Target (arginine repressor from Gammaproteobacteria): MDNRDVVSGHRKLALLQLLQQDPDYSINDTLLQQLLAAQGHGVSIAVVRADMAWLEQLSLLSISYLPGCYVAVLRSEGLDVASGISVVPGIARPRPV

Starting binder (a 122-residue nanobody): EVQLVESGGGLVQPGGSLRLSCAASGFIIGHYKMSWVRQAPGKGLEWIGRIGFRGKAYYNPSLKSLVTISRDNSKNTLYLQMNSLRAEDTATYYCARLGYTGLGYFYAMDIWGQGTTVTVSS

Structure prediction before any mutation:
């Protein structure tokens, strides 16, 4: 098991959970980068955008393209993963409450 | 130099309407969530509403029927439309940019305008 795969799985969960906690269920890529870094996931914007694309391919979020930024928008399937109702390989499970 | 400048305030009669503008410079307004707040003389800040990245607005429930927030990205400008104004709507109106606080995932209003004053009086 590659440590990068474990770290990536936790970062993808954190990304979905940030969207879950946002009142609009939407956050742009630059802000996602800042918020992820505050949680210990300091990665480039390219990595954030790659995570967004990966999650979109699984229908967990959608991406709105604006001039100069990408906006992640949480889908109901992504909410289920963020809350632990669904389990997706490659995304960490949320901790028990 | 990041700036927000409100304009369009003034004296208006009860029942009237007014549109406030908030011109942004030094950043792209559509890349941020934006907010309107107001402060009546001698009172605390009252949140009016917020507009998200995709242009959907959310409002203080007590003001929802009276206000509309919109944004024109081509003019880098935020707007507040106010209708059916009453004396209690007399206040200084501020626009603010919502930014990351560094204290987790919560937003704070990190850039404020100087405000524009609306007076509702006969």

The site includes an acidic target loop carrying Asp22 and Asp24, a strand surface around Ser26, Ile27, Asn28 and Val71, a helical patch with Leu18, Leu31 and Leu35, and the turn from Leu66 to Cys69. The binder's CDR1 reaches the turn and the acidic loop, CDR2 covers the strands and Asp24, and CDR3 lies against the helices. Numbering runs sequentially along each chain, so these are not Kabat or IMGT numbers.

Nothing here has been measured at the bench: the structures and the effects on binding are all computed predictions. Each mutant is made from the best design so far, initially the starting nanobody, and compared with it. Mutated residues always belong to the binder.

The first mutant combines Lys33 to His with Tyr100 to Phe. Lys33 in CDR1 forms salt bridges with target Asp22 and Asp24 and hydrogen bonds to the Ser26 backbone, while Tyr100 in CDR3 rests on target Leu31 and Leu35. With both mutations included, the binder is predicted to underperform the starting design. No reliable bound structure emerges, but histidine is shorter and mostly neutral, so lost charge pairing is a plausible cause.

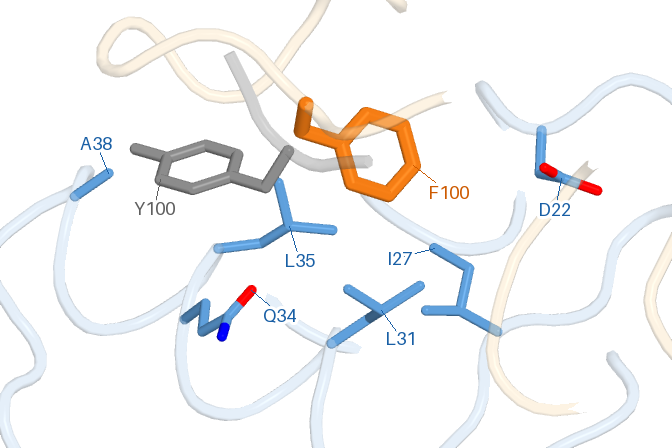
Tyr100 to Phe near target Leu31 and Leu35, with the old side chain in gray, the new one in orange and target residues in blue. Throughout, dashed lines are the polar contacts of just the one model drawn; the text goes by what most predictions agree on, which may be fewer bonds.

Gly104 to Arg puts a long, charged side chain at a CDR3 position that only grazes target Leu35. Set against the best design so far, its modelled binding is indistinguishable, and it is not kept. The binding geometry is uncertain, so no contact can be assigned to the arginine.

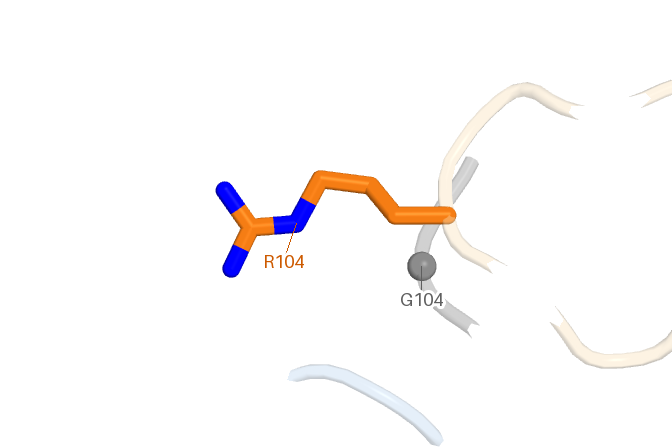
Gly104 to Arg, with no target residue close enough to be drawn.

Tyr100 to Phe and Tyr105 to Phe remove two CDR3 hydroxyls. Tyr100 touches target Leu31 and Leu35, and Tyr105 touches target Leu18, Gln21 and Leu35. The predicted change in binding is essentially none, so both tyrosines stay. Phe100 holds on to both leucines, while Phe105 retains only Gln21. Neither hydroxyl seems essential, which points toward Lys33 as the costly loss in the first mutant.

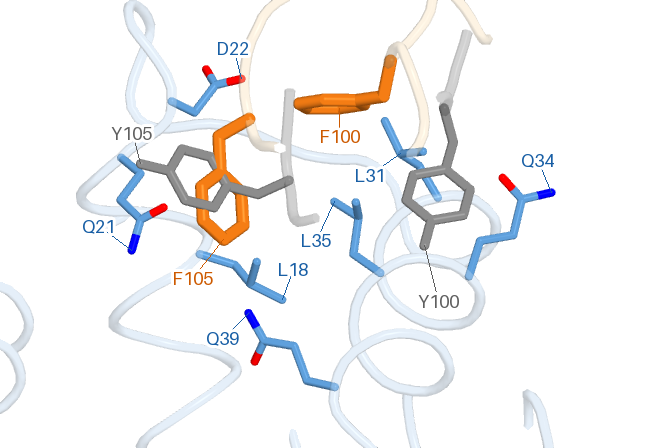
Tyr100 to Phe and Tyr105 to Phe, with target Leu18, Gln21, Leu31 and Leu35.

Arg50 to Ser comes with Tyr100 to Leu. Arg50 in CDR2 makes a salt bridge with target Asp24, and Tyr100 covers target Leu31 and Leu35. This pair weakens predicted affinity. The complex cannot be modelled with confidence, but serine cannot replace the charge, and leucine may also fit the patch differently from a ring.

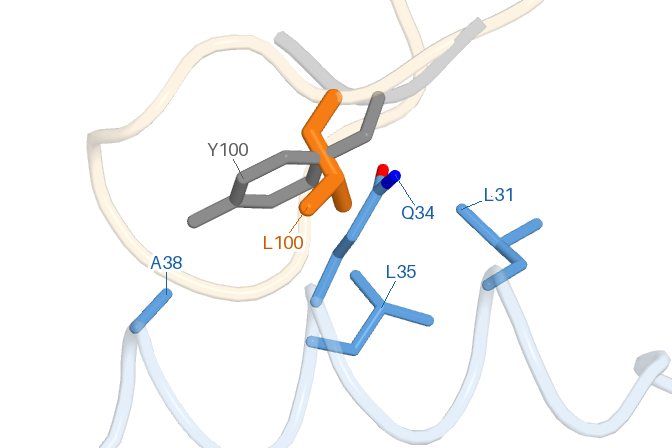
Tyr100 to Leu, with target Leu31, Gln34, Leu35 and Ala38.

Next come His31 to Arg and Phe53 to Lys. His31 in CDR1 hydrogen bonds through its backbone to target Asn28, bonds to the Pro67 backbone, and leans on Gly68 and Cys69. Phe53 in CDR2 lies across target Ser26, Ile27, Asn28 and Val71. Carrying both, the binder is expected to fall behind the best design so far. Its contacts are unresolved, though putting a charge where a ring covers partly nonpolar surface is probably costly.

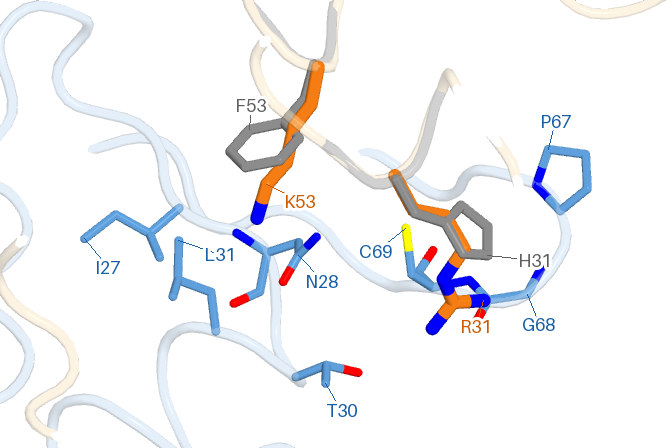
Phe53 to Lys and His31 to Arg, laid onto the earlier design's pose, near target Ile27, Asn28 and Pro67.

Lys33 to Asp and Arg54 to Gly replace two basic residues. Lys33 pairs with both target aspartates, and Arg54 in CDR2 hydrogen bonds to target Ser64 and touches Val73. Compared with the best design so far, computed binding is inferior. There is no dependable structure to inspect, but an aspartate facing two others should be repelled. The glycine's share cannot be separated out.

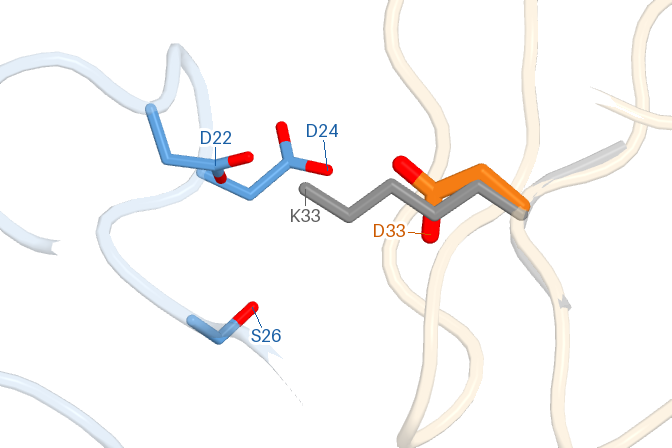
Lys33 to Asp, laid onto the earlier design's pose, with target Asp22, Asp24 and Ser26.

His31 to Tyr with Arg50 to Ile alters both the contact with the target's Pro67 turn and a salt bridge to its Asp24. The predicted effect on binding is a decrease. The binder's placement is unclear, though isoleucine certainly offers an aspartate no charged partner. That leaves the tyrosine's own effect unknown.

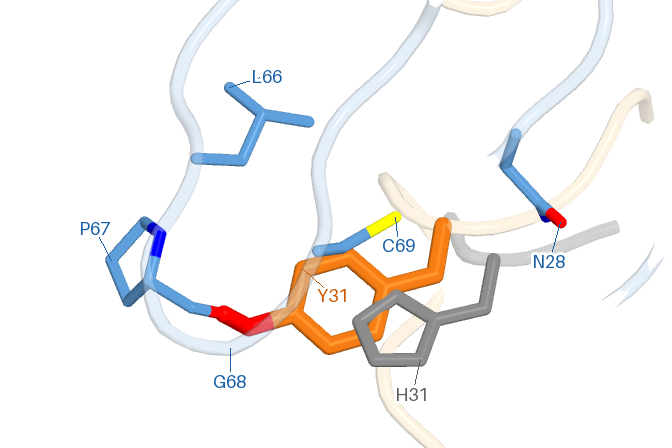
His31 to Tyr beside target Asn28, Pro67, Gly68 and Cys69.

His31 to Leu and Arg50 to Asn change the same two contacts, with the target's turn and its Asp24. Modelled affinity weakens here too, and no trustworthy complex results. Asparagine is polar but short and neutral, so the result fits a need for charge and reach at position 50, although Leu31 on the binder may contribute.

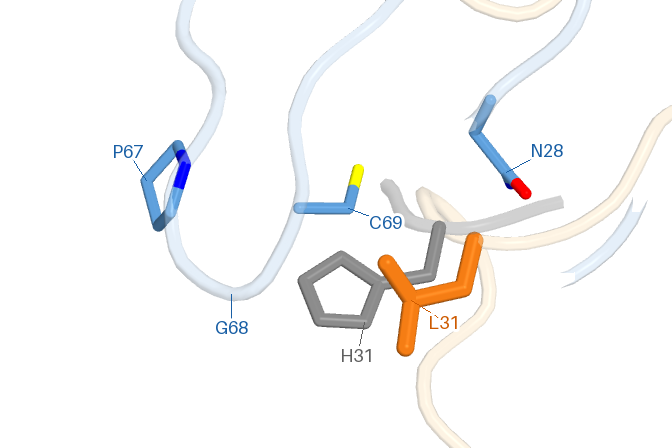
His31 to Leu beside target Asn28, Pro67, Gly68 and Cys69.

Gly30 to Val is paired with Phe53 to Thr. Gly30 in CDR1 just brushes target Leu66, whereas Phe53 spans the target strands. With these two in place, the binder is predicted to trail the best design so far. The new contacts cannot be read reliably, but threonine is probably too small to cover what the ring covers.

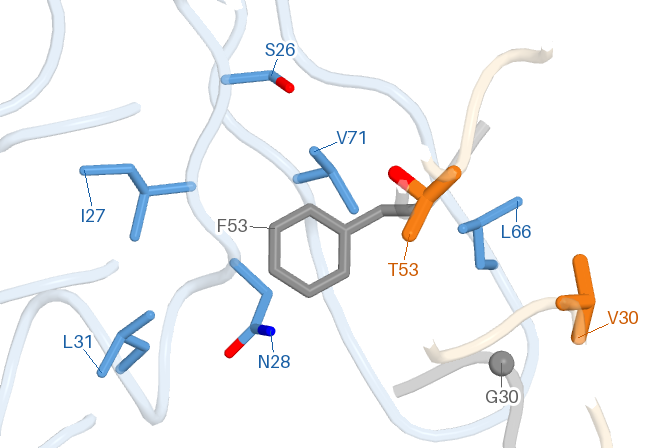
Phe53 to Thr and Gly30 to Val, with target Ile27, Asn28, Leu66 and Val71.

Lys33 to His and Phe53 to Asn change the partner of the target's two aspartates and the ring on its strands. Against the best design so far, predicted binding comes out inferior. The modelling settles on no clear arrangement, and lost charge pairing, lost nonpolar contact or both could be responsible.

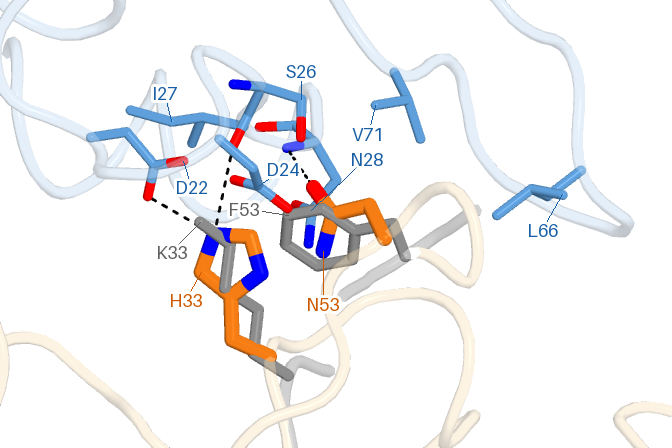
Phe53 to Asn and Lys33 to His, with target Asp22, Asp24, Ile27 and Val71.

His31 to Glu comes with Gly52 to His. His31 sits on the target's turn, and Gly52 in CDR2 lies just within reach of target Asp24. Computed binding decreases. Without a credible structure the reasons are guesses: an added acid may be unwelcome near an acidic site, or histidine may crowd the space glycine leaves open.

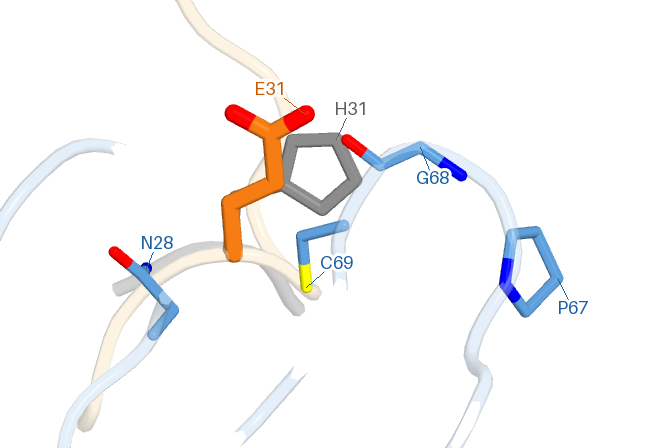
His31 to Glu beside target Asn28, Pro67, Gly68 and Cys69.

Phe53 to Ile is a lone mutation of the residue covering target Ser26, Ile27, Asn28 and Val71. It lowers predicted affinity and leaves the bound geometry in doubt. This time the loss belongs to one position. Isoleucine is hydrophobic too, so the broad, flat shape of the ring seems to matter.

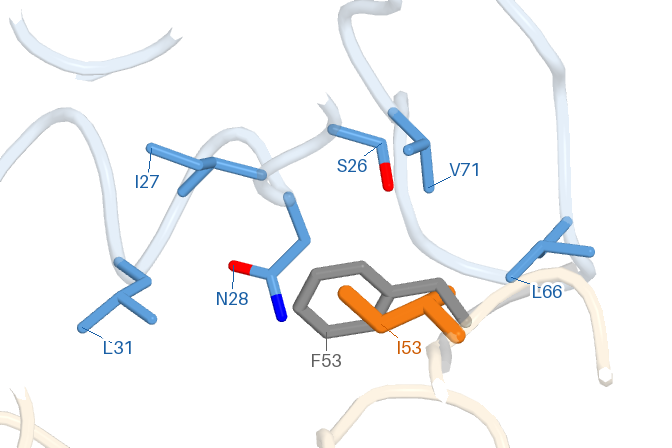
Phe53 to Ile, with target Ser26, Ile27, Asn28 and Val71.

Lys33 to Glu and Tyr100 to Gln replace the residues facing the target's aspartate pair and its Leu31 and Leu35. A binder with both is expected to do worse than the best design so far. No firm contacts are available, but charge reversal at position 33 is the likely problem, as with aspartate.

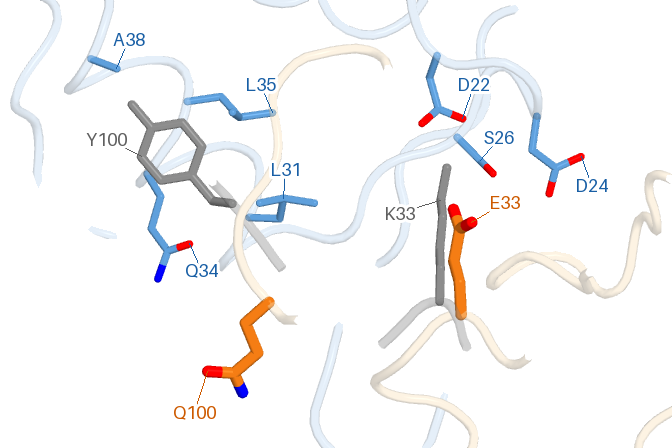
Lys33 to Glu and Tyr100 to Gln, with target Asp22, Asp24, Leu31 and Leu35.

Tyr58 to Lys is combined with Gly104 to Asn. Tyr58 in CDR2 rests against target Asp24, and Gly104 skims target Leu35. Beside the best design so far, modelled binding is about the same, so the pair is not kept. Lys58 makes a salt bridge with Asp24 and a hydrogen bond to the target's Pro23 backbone, while Asn104 finds no lasting partner. The new polar bonds may only repay the cost of shedding water and losing the ring.

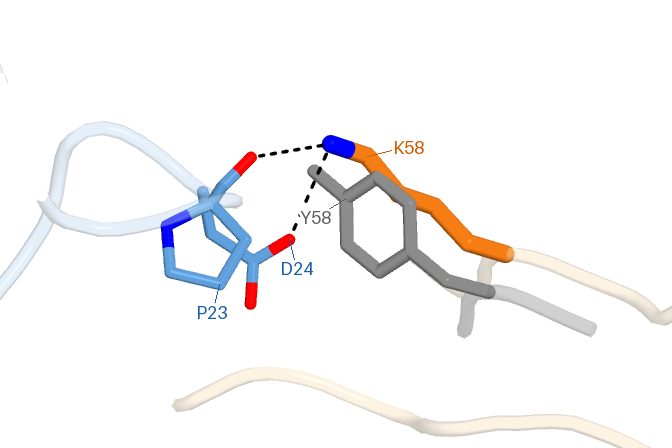
Tyr58 to Lys, with target Pro23 and Asp24.

Gly30 to Ser comes with Arg54 to Thr. Gly30 hardly reaches target Leu66, while Arg54 hydrogen bonds to target Ser64 and lies against it and Val73. The predicted change is a large increase in binding, and this becomes the best design so far.

Ser30 lightly touches target Asn28, Leu66 and Pro67, and Thr54 does the same with Ser64, Val71 and Val73. Elsewhere, binder Phe53 gains target Leu31, binder His31 loses target Gly68, and binder Lys33 loses its bond to the target's Ser26 backbone. These modest shifts do not explain so large a gain. Perhaps removing the long arginine lets CDR2 settle better, but neither mutation is tested alone.

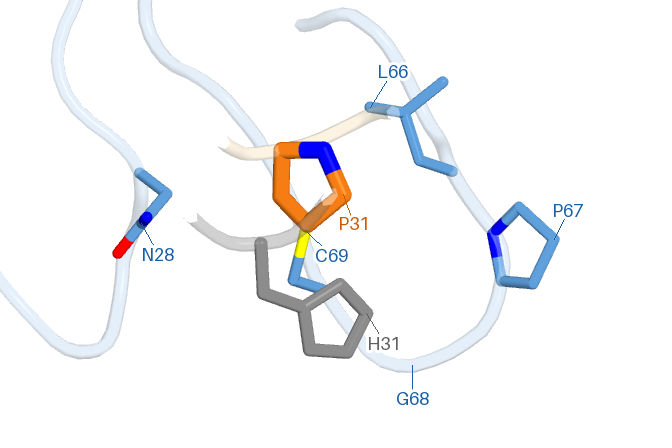

Wait: that ordering skips a mutant, so here is the point at which it belongs. Made from the starting design, before the Gly30 and Arg54 pair, His31 to Pro with Tyr100 to Lys replaces the residues on the target's Asn28 and turn and on its Leu31 and Leu35. It weakens predicted affinity and gives no reliable complex. Proline restricts the backbone and has no amide hydrogen, while lysine brings a charge to a nonpolar patch, so either could be at fault.



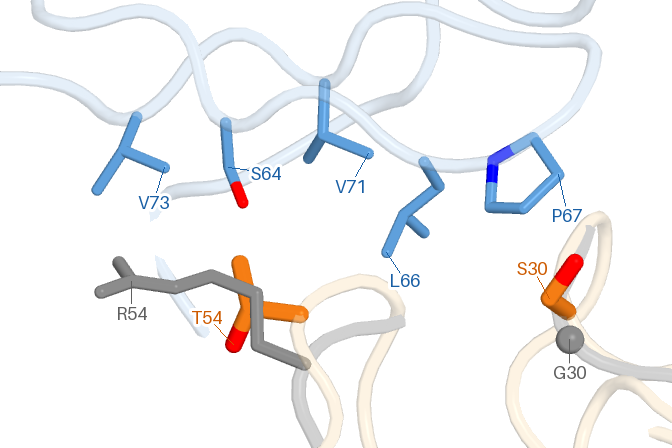
Arg54 to Thr and Gly30 to Ser, with target Ser64, Leu66, Pro67, Val71 and Val73.

With Ser30 and Thr54 carried forward, the next mutations are Tyr58 to Lys and Tyr105 to Leu. Tyr58 rests on target Asp24, and in this design Tyr105 touches only target Gln21. With both included, the binder is predicted to outbind the best design so far, and both are kept. Lys58 again bonds to target Asp24 and the Pro23 backbone, while Leu105 nestles among target Leu18, Gln21, Asp22, Ile27 and Leu35. Binder Lys33 loses some close contact with Asp24. Since Lys58 brings no net gain in its earlier pairing, the leucine's fit is the likelier cause, though the backgrounds differ.

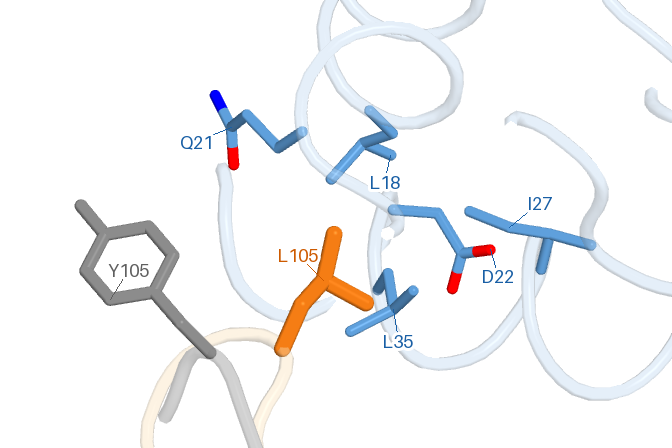
Tyr105 to Leu, with the old binder laid onto the new pose, among target Leu18, Gln21, Asp22, Ile27 and Leu35.

Ser30 to Trp changes a residue that now only brushes target Leu66. Set against the best design so far, its computed binding is superior, and it is carried forward. Trp30 lies against target Leu66 and Pro67 and hydrogen bonds to the Pro67 backbone. The large ring probably helps by covering nonpolar surface that serine leaves exposed.

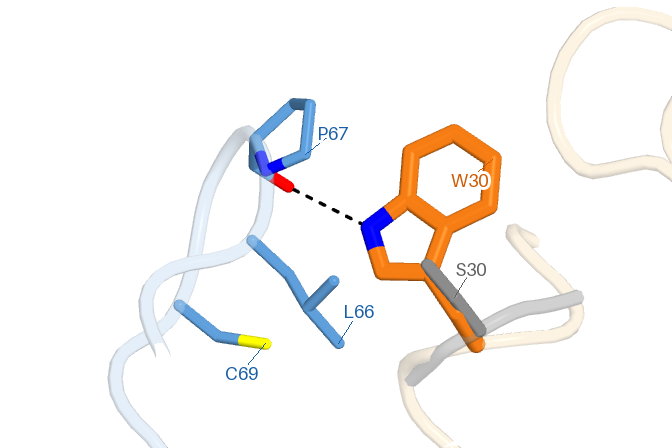
Ser30 to Trp, with target Leu66, Pro67 and Cys69.

His31 to Phe is paired with Tyr100 to Thr. His31 bonds to target Asn28 and the Pro67 backbone and touches Cys69, while Tyr100 covers target Leu31 and Leu35. Predicted binding increases, and both are kept. Phe31 retains the backbone bond to Asn28, gives up the Pro67 bond and lies on Gly68 and Cys69. Thr100 only grazes target Leu31. With Trp30 already bonding to Pro67, histidine's polarity may be dispensable, but the contacts do not clearly explain the gain or assign it to either mutation.

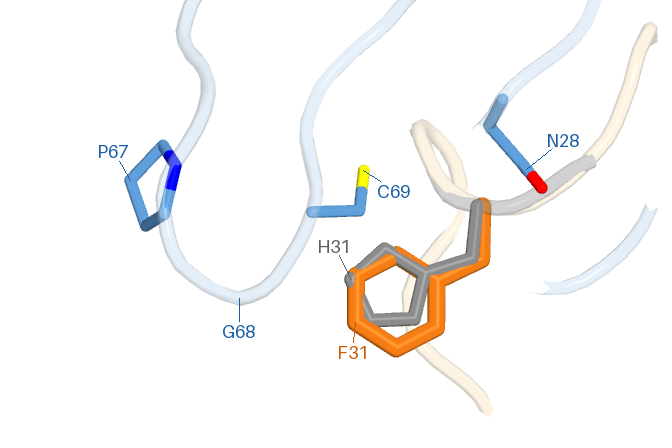
His31 to Phe beside target Asn28, Pro67, Gly68 and Cys69.

That mutant is the best overall. It carries Trp30, Phe31, Thr54, Lys58, Thr100 and Leu105, has a confidently modelled interface, and is predicted to bind far better than the start.

Final binder: EVQLVESGGGLVQPGGSLRLSCAASGFIIWFYKMSWVRQAPGKGLEWIGRIGFTGKAKYNPSLKSLVTISRDNSKNTLYLQMNSLRAEDTATYYCARLGTTGLGLFYAMDIWGQGTTVTVSS

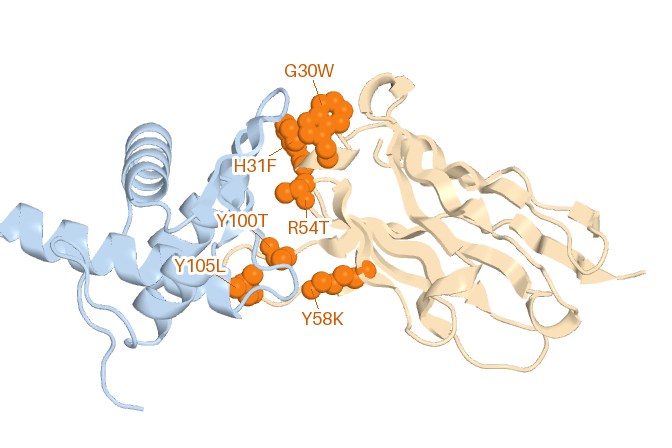
The whole final complex, with the target in pale blue, the binder in pale orange and side chains that differ from the start as orange spheres.

For this target, the predictions favor long, positive side chains around the acidic loop: binder Lys33 against target Asp22 and Asp24, and Arg50 and Lys58 against Asp24, with binder Tyr107 adding a hydrogen bond to Asp22. Around those charges they favor well-fitted nonpolar groups, namely Phe53 on the target strands, Leu105 against the helical patch, and Trp30 and Phe31 on the turn. Threonine serves at binder positions 54 and 100 in the combinations tried, and the mutants that enlarge position 104 show no benefit.

The predictions argue against removing or reversing the charge at binder position 33, removing it at 50, or replacing the ring at 53. Every mutant that does so is predicted to bind worse, although only Phe53 is shown to matter by a mutation made on its own.